# Substitutions in a minibinder against an Actinomycetes transcriptional regulator

The target is a transcriptional regulator from Actinomycetes, possibly one domain of it.

Target sequence: MPRNRLAVHKARIERAVGRTRAAHAGEGYAVVRQALAEALEDEGAGRVVPQVVDHLAMQISTGRANDGGQQAP

Starting binder: SIHNITIELPMKSKLSDETVEAVKSRLRSSGLENISDQGILLVVFKIEAQRRELRRRYGSRPKGARIFITIDGGNVRVRAEPVN

Backbone model:
Amino acid sequence: MPRNRLAVHKARIERAVGRTRAAHAGEGYAVVRQALAEALEDEGAGRVVPQVVDHLAMQISTGRANDGGQQAP
Amino acid sequence: SIHNITIELPMKSKLSDETVEAVKSRLRSSGLENISDQGILLVVFKIEAQRRELRRRYGSRPKGARIFITIDGGNVRVRAEPVN
Repeated sequence: MPRNRLAVHKARIERAVGRTRAAHAGEGYAVVRQALAEALEDEGAGRVVPQVVDHLAMQISTGRANDGGQQAP
Repeated sequence: SIHNITIELPMKSKLSDETVEAVKSRLRSSGLENISDQGILLVVFKIEAQRRELRRRYGSRPKGARIFITIDGGNVRVRAEPVN
């Protein structure tokens, strides 16, 4: 099961997201973001840049794939 | 500068190492040769969010997704359309 660094990091992040979604899906963004940051540390994901944390926290908080912007005119 | 990349990916139930490598290769061949690992992961996670949304919306009907990636400096936007 040797994988490059990118795949290993992704898998750890996905486990953190799964835990956070199970516990906090649909909760306010700030709560979700804090919980995700803690889960990322617990999973040993290493340094995760803010843009990734922000995106994932928003996905968990809203339960949607969109970035939260309006799409229709 | 602004980069606009299009890639088609199958609707797999789980993200694979092949998908990560395909995205990395496509980004680099499109002029983003210096994109960081974290930048690649941001794109990958946004792709997965879009594929999940397509599955939620259309069930198992789509065979794949056409992914539109816009990268403007540090800002990454990803959209997807179903491919039948």

All structures and outcomes here are computed predictions, plausible but untested by experiment.

## 1. A49V+R52Q

Q: How does A49V+R52Q, in the binder's second helix, affect the starting design?

A: The modelled interface deteriorates sharply, so the start remains the baseline. Ala49 rested against target Ala65, while Arg52 lay near the similarly charged target Arg21. Glutamine removes that charge and valine adds bulk, but the mutant cannot be placed reliably, leaving the cause unclear.

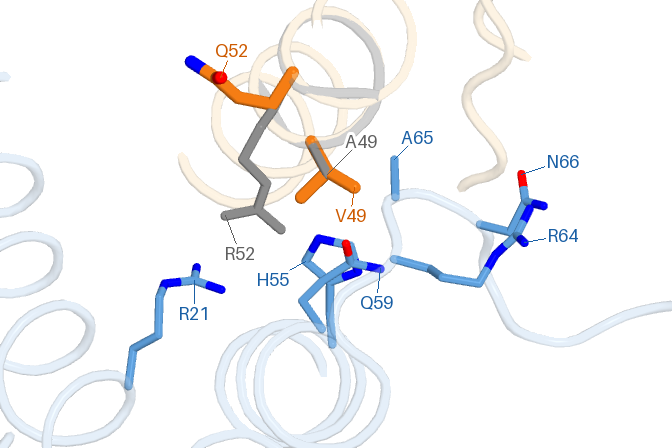
A49V+R52Q overlaid on the earlier pose, with old side chains gray, new ones orange and target residues, including Arg21 and Ala65, blue. Only one of the repeated predictions is pictured each time, with dashes for its possible hydrogen bonds; the discussion ignores those that don't recur across predictions.

## 2. L15Y+N34D

Q: What follows from the loop substitutions L15Y+N34D?

A: They are predicted to strengthen binding and become the baseline. Tyr15 gives up leucine's contact with target Lys10, and position 34 has no lasting contact either way. Binder Arg77 now meets target Gly68, though this hardly explains the gain.

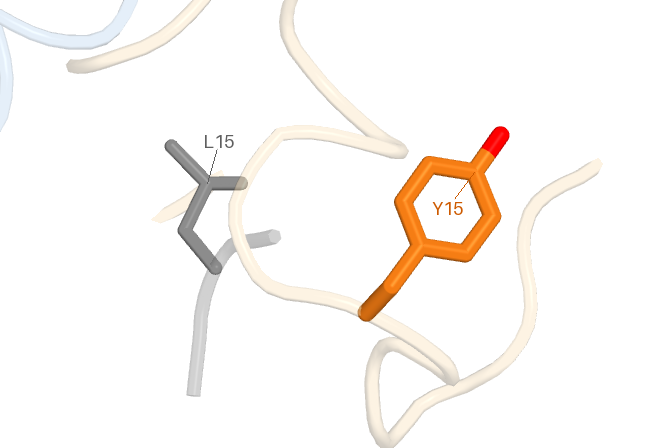
L15Y, with the old binder overlaid on the new pose and no target residue nearby.

## 3. R52E

Q: What does reversing a second-helix charge with R52E do?

A: It is predicted to destabilize the complex and is dropped. Arg52 hydrogen-bonded to target Gln59, whereas Glu52 finds no steady partner. That bond may outweigh any repulsion from target Arg21.

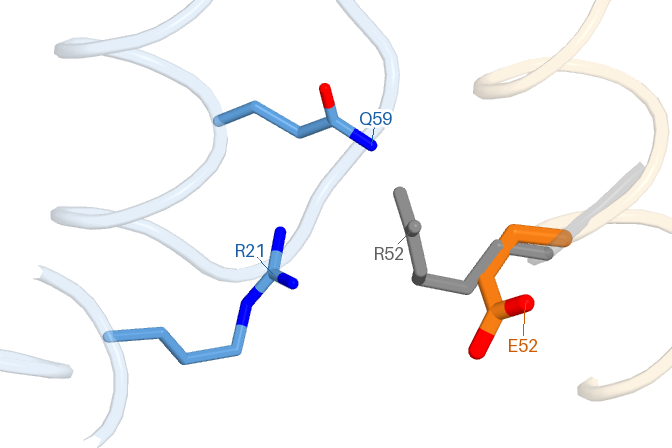
R52E with target Arg21 and Gln59.

## 4. T19N+I67L

Q: How does T19N+I67L, in the first helix and second strand, fare?

A: The modelled interface deteriorates, and the baseline stands. Neither position engages the target before or after, but the binder shifts and its Arg77 leaves target Gly68, suggesting an indirect effect.

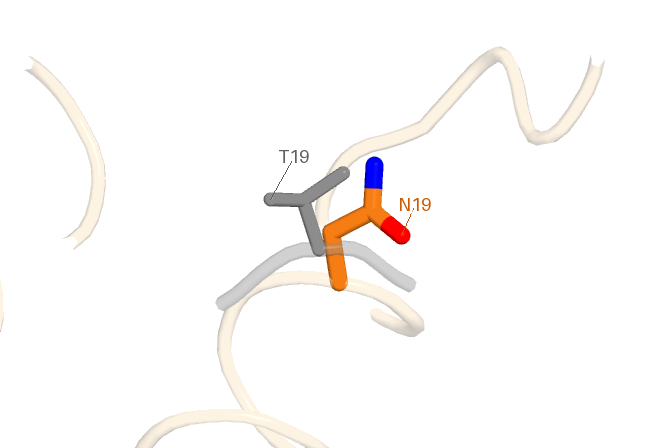
T19N, with no target residue nearby.

## 5. F45M

Q: What happens with F45M, midway along the second helix?

A: Binding is predicted to weaken greatly, so Phe45 stays. Its ring lay against target Lys10, Ile13, Val52 and Leu56, whereas the mutant has no dependable pose. Flexible methionine probably cannot fill this largely nonpolar patch as a broad ring does.

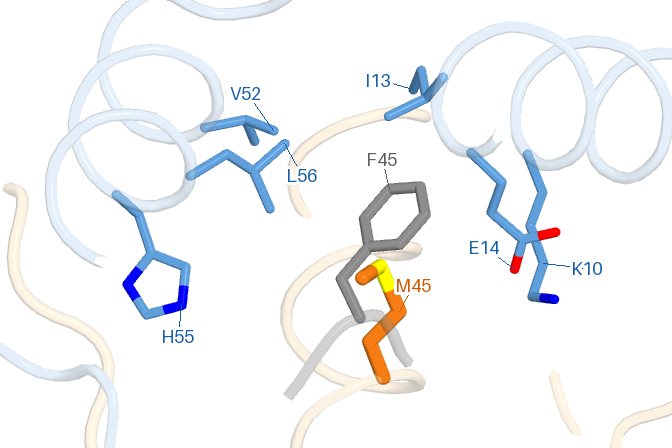
F45M with target Lys10, Ile13, Val52 and Leu56.

## 6. L42Y+R77T

Q: What comes of L42Y+R77T, in the second helix and third strand?

A: The pair is predicted to destabilize the complex severely and is discarded. Leu42 touched target Gln51, Val52, His55 and Gln70, and Arg77 touched target Gly68 and Gly69. No convincing arrangement remains. Tyrosine may crowd the leucine site, though losing arginine could also matter.

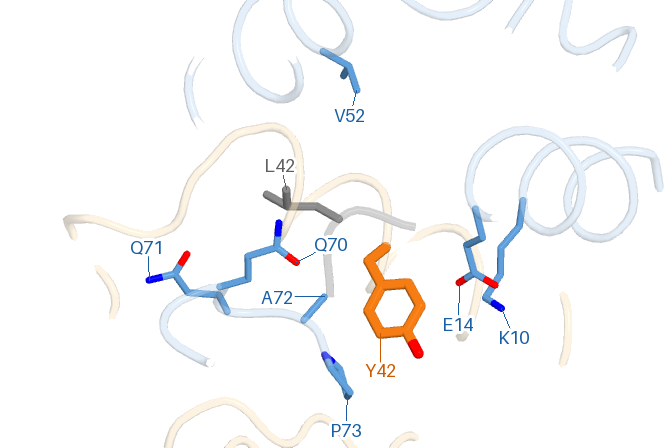
L42Y with target residues including Val52 and Gln70.

## 7. E53D

Q: How does shortening a second-helix side chain with E53D turn out?

A: Predicted binding is essentially unchanged, and the baseline is kept. Glu53 only grazed target Arg64 and Ala65, so little seems lost when aspartate makes no steady contact.

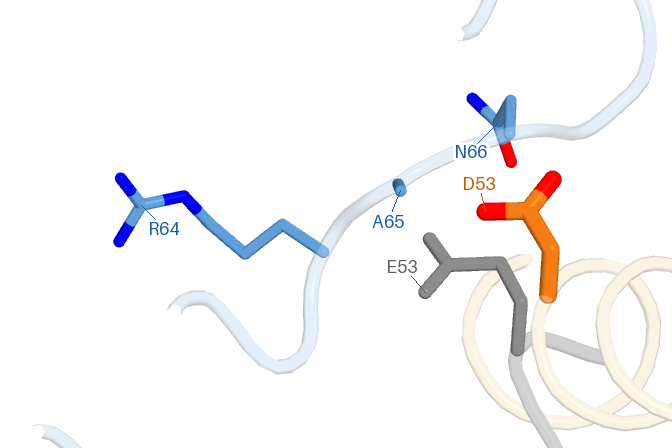
E53D with target Arg64, Ala65 and Asn66.

## 8. V20Y+V76I

Q: What is the effect of V20Y+V76I, in the first helix and third strand?

A: The modelled interface deteriorates badly, and both valines stay. Val20 nestled against target Leu6 and Lys10; Val76 shared a backbone hydrogen bond with target Gln70 and touched Ala72. The mutant's placement is uncertain. Tyrosine may be too large, but its effect is not isolated.

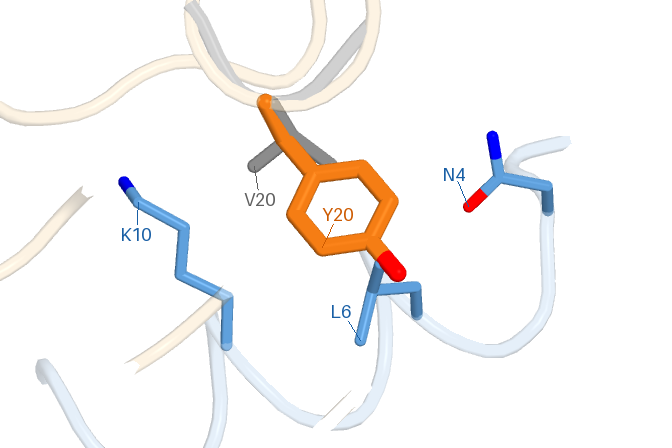
V20Y overlaid on the earlier pose, with target Asn4, Leu6 and Lys10.

## 9. F45I+G73L

Q: How does F45I+G73L, in the second helix and a loop, compare with the baseline?

A: It is predicted to weaken binding greatly and is set aside. Phe45 covered the patch around target Ile13, while Gly73 merely brushed target Gln71. No reliable pose emerges. As with F45M, losing the ring is a plausible cause, although replacing glycine could also strain the loop.

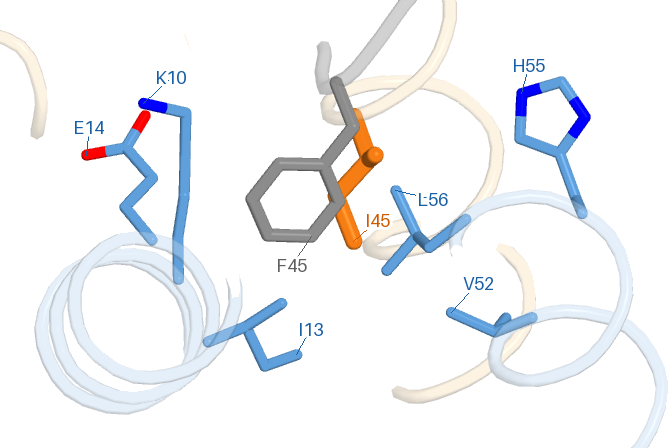
F45I with target Lys10, Ile13, Val52 and Leu56.

## 10. V20W+N75Y

Q: What happens when V20W+N75Y adds aromatics to the first helix and third strand?

A: Strong destabilization of the complex is predicted, so neither is kept. Val20 contacted target Leu6 and Lys10, and Asn75 target Gly69; the mutant cannot be positioned with confidence. Crowding at position 20 would fit both tryptophan and tyrosine, though neither appears alone.

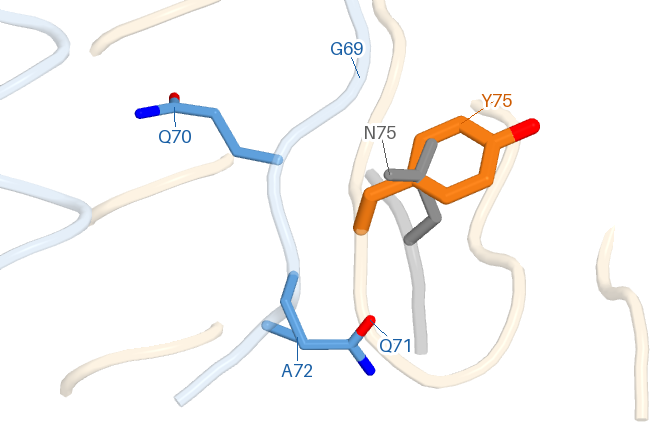
N75Y overlaid on the earlier pose, with target Gly69 through Ala72.

## 11. D37V+E48R

Q: What results when D37V+E48R replaces two acidic residues of the second helix?

A: The modelled interface deteriorates steeply, leaving the baseline in place. Asp37 lay against target Leu6, and Glu48 formed a salt bridge with target Lys10. Arginine might repel that lysine, but there is no trustworthy pose to check.

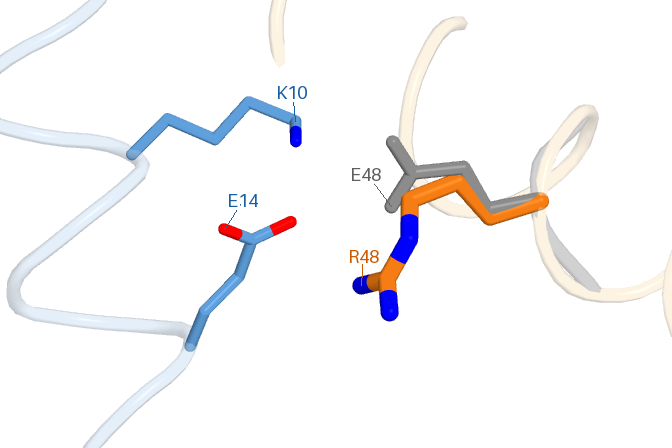
E48R overlaid on the earlier pose, with target Lys10 and Glu14.

## 12. M11N+Y15L

Q: How do the loop substitutions M11N+Y15L, which restore Leu15, fare?

A: The modelled interface improves, making this mutant the baseline. Unlike tyrosine, Leu15 brushes target Lys10, while position 11 still has no steady contact. The binder shifts: its Gln38 settles against target His9, and its Arg52 leaves target Arg21 to touch Ala65 and hydrogen-bond to the Arg64 backbone. This rearrangement may explain the gain, but neither substitution can be credited alone.

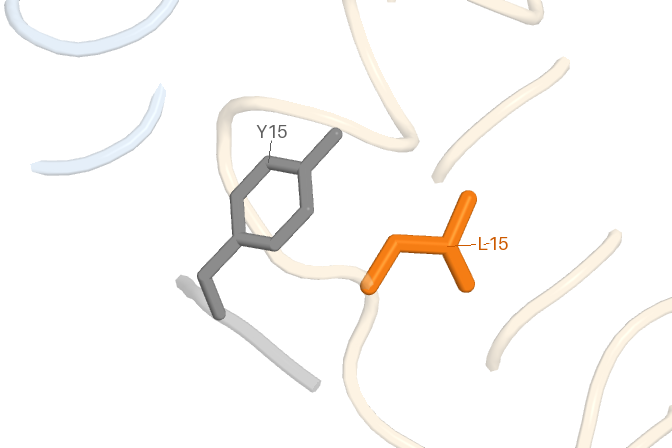
Y15L, with the old binder overlaid on the new pose and no target residue nearby.

## 13. T19N+I67L

Q: What does T19N+I67L do on this baseline?

A: Predicted binding stays about level, and the pair is not adopted. Both positions still lack steady contacts, though binder Arg52 loses touch with target Asn66 and Asp67. Comparison with mutant 4 suggests that the surrounding sequence matters.

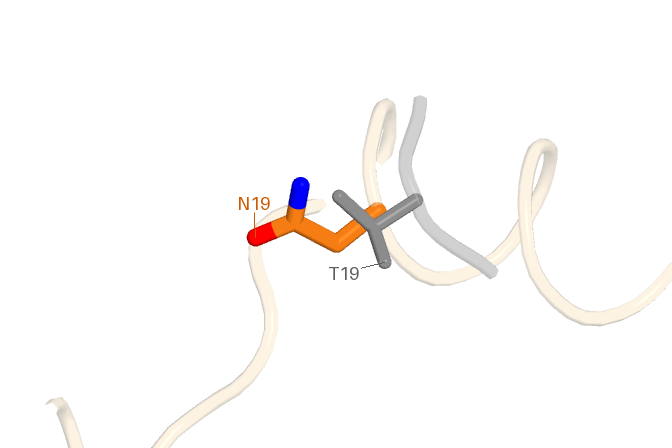
T19N, with no target residue close enough to show.

## 14. K24S+E48K

Q: What is the outcome of K24S+E48K, in the first and second helices?

A: Binding is predicted to weaken sharply, and the mutant is dropped. Ser24 loses lysine's contact with target Leu6, and position 48 switches its salt bridge from target Lys10 to Glu14. Binder Glu21 also loses its hydrogen bond to target Asn4, and binder Val44 leaves target Lys10. The new bridge apparently cannot compensate.

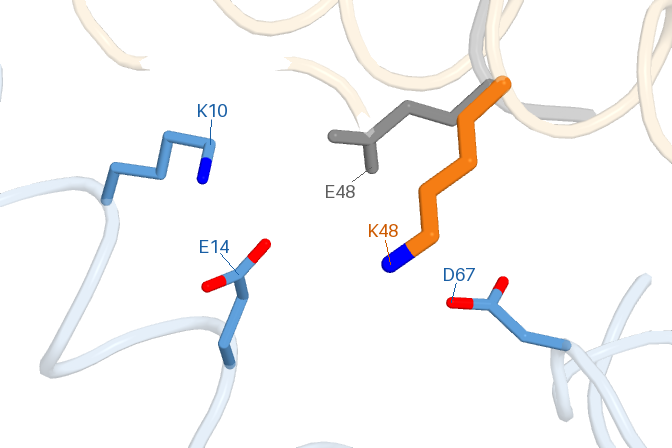
E48K with target Lys10, Glu14 and Asp67.

## 15. D37E+L41I

Q: How does D37E+L41I, in the second helix, perform?

A: It is predicted to destabilize the complex greatly and is not retained. Glu37 keeps the salt bridge to target Arg5, and Ile41 keeps target Leu6, His9 and Lys10 while adding Val52. However, the binder shifts, its Phe45 loses target Val52, and its Arg52 approaches target Arg21 again. Side-chain shape seems to matter even when chemistry is conserved.

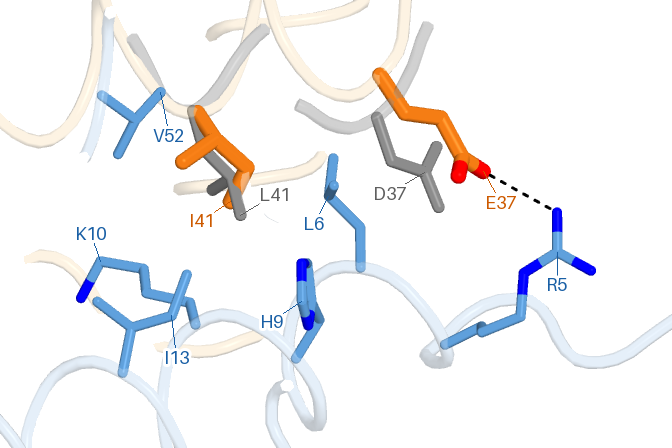
D37E+L41I with target Arg5, Leu6, His9, Lys10 and Val52.

## 16. R51I

Q: What does R51I, also in the second helix, do?

A: It is predicted to stabilize the complex and joins the baseline. Neither side chain holds a target contact, and binder Arg52 loses its contact with target Asp67. The contacts do not explain this gain.

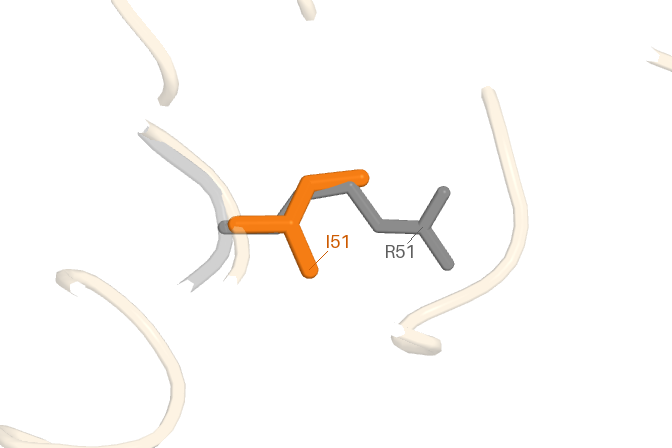
R51I, with no target residue nearby.

## 17. E48D+A49H

Q: What follows from the neighboring helix substitutions E48D+A49H?

A: The modelled interface deteriorates greatly, so the baseline holds. His49 keeps alanine's contact with target Gln59 and adds a hydrogen bond. Yet Asp48, probably too short, loses the salt bridge to target Lys10, and binder Lys14 loses its bridge to target Glu14.

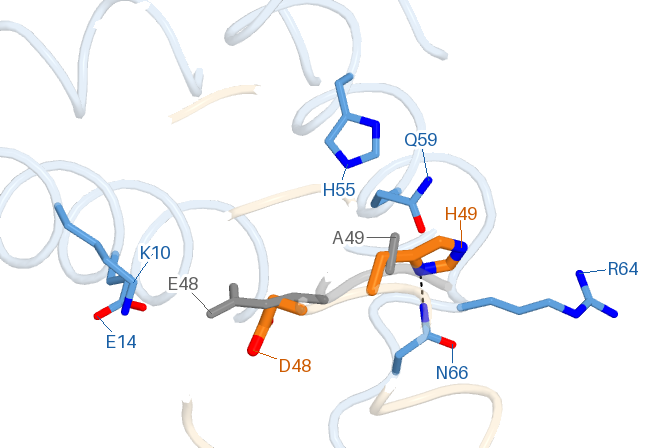
E48D+A49H with target residues including Lys10, Glu14 and Gln59.

## 18. K46I+R52E

Q: How does K46I+R52E, in the second helix, turn out?

A: Much weaker binding is predicted, and neither substitution is kept. Ile46 retains lysine's contact with target His55 and adds Asp67. Glu52 only grazes target Gln59, losing arginine's hydrogen bonds to it and the Arg64 backbone. The binder shifts, and its Asp17 no longer bridges to target Arg3. Mutant 3 suggests that R52E contributes.

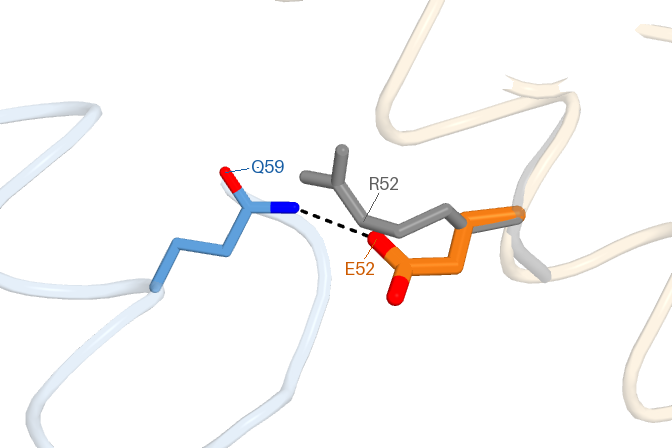
R52E with target Gln59, the old binder overlaid on the new pose.

## What the target wants

The best design carries M11N+N34D+R51I and is predicted to bind far more strongly than the start.

Final binder: SIHNITIELPNKSKLSDETVEAVKSRLRSSGLEDISDQGILLVVFKIEAQIRELRRRYGSRPKGARIFITIDGGNVRVRAEPVN

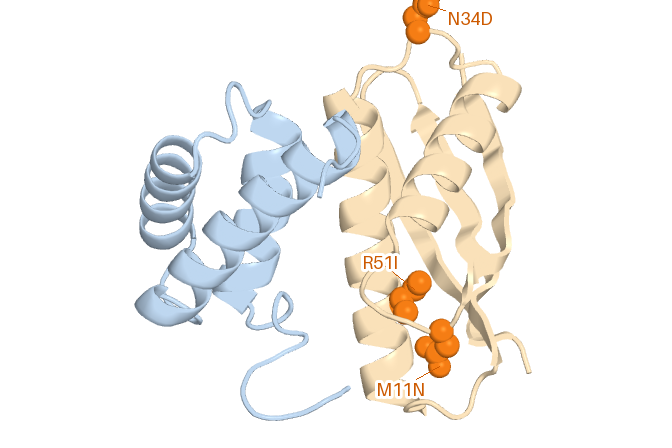
The final complex, with the target pale blue, the binder pale orange and substituted side chains as orange spheres.

None of the retained substitutions steadily contacts the target, so their benefit is presumably indirect. The binder's second helix carries most of the interface. There, the predictions favor a nonpolar core: aromatic Phe45 against target Lys10, Ile13, Val52 and Leu56, supported by Leu41 and Leu42. Compact Val20 on the first helix covers target Leu6 and Lys10.

Around this core, they favor acidic Asp17, Asp37 and Glu48 opposite target Arg3, Arg5 and Lys10 respectively, and basic Lys14 opposite target Glu14. Binder Gln38 hydrogen-bonds to target His9 and the Arg47 and Val49 backbone, while the long binder Arg52 reaches target Gln59 and the Arg64 backbone.

The predictions disfavor removing the Phe45 ring or making position 52 acidic. Paired substitutions also argue, less conclusively, against bulky aromatics at binder positions 20 and 42, larger residues at 49, reshaping 37 and 41, and shortening Glu48 or reversing its charge.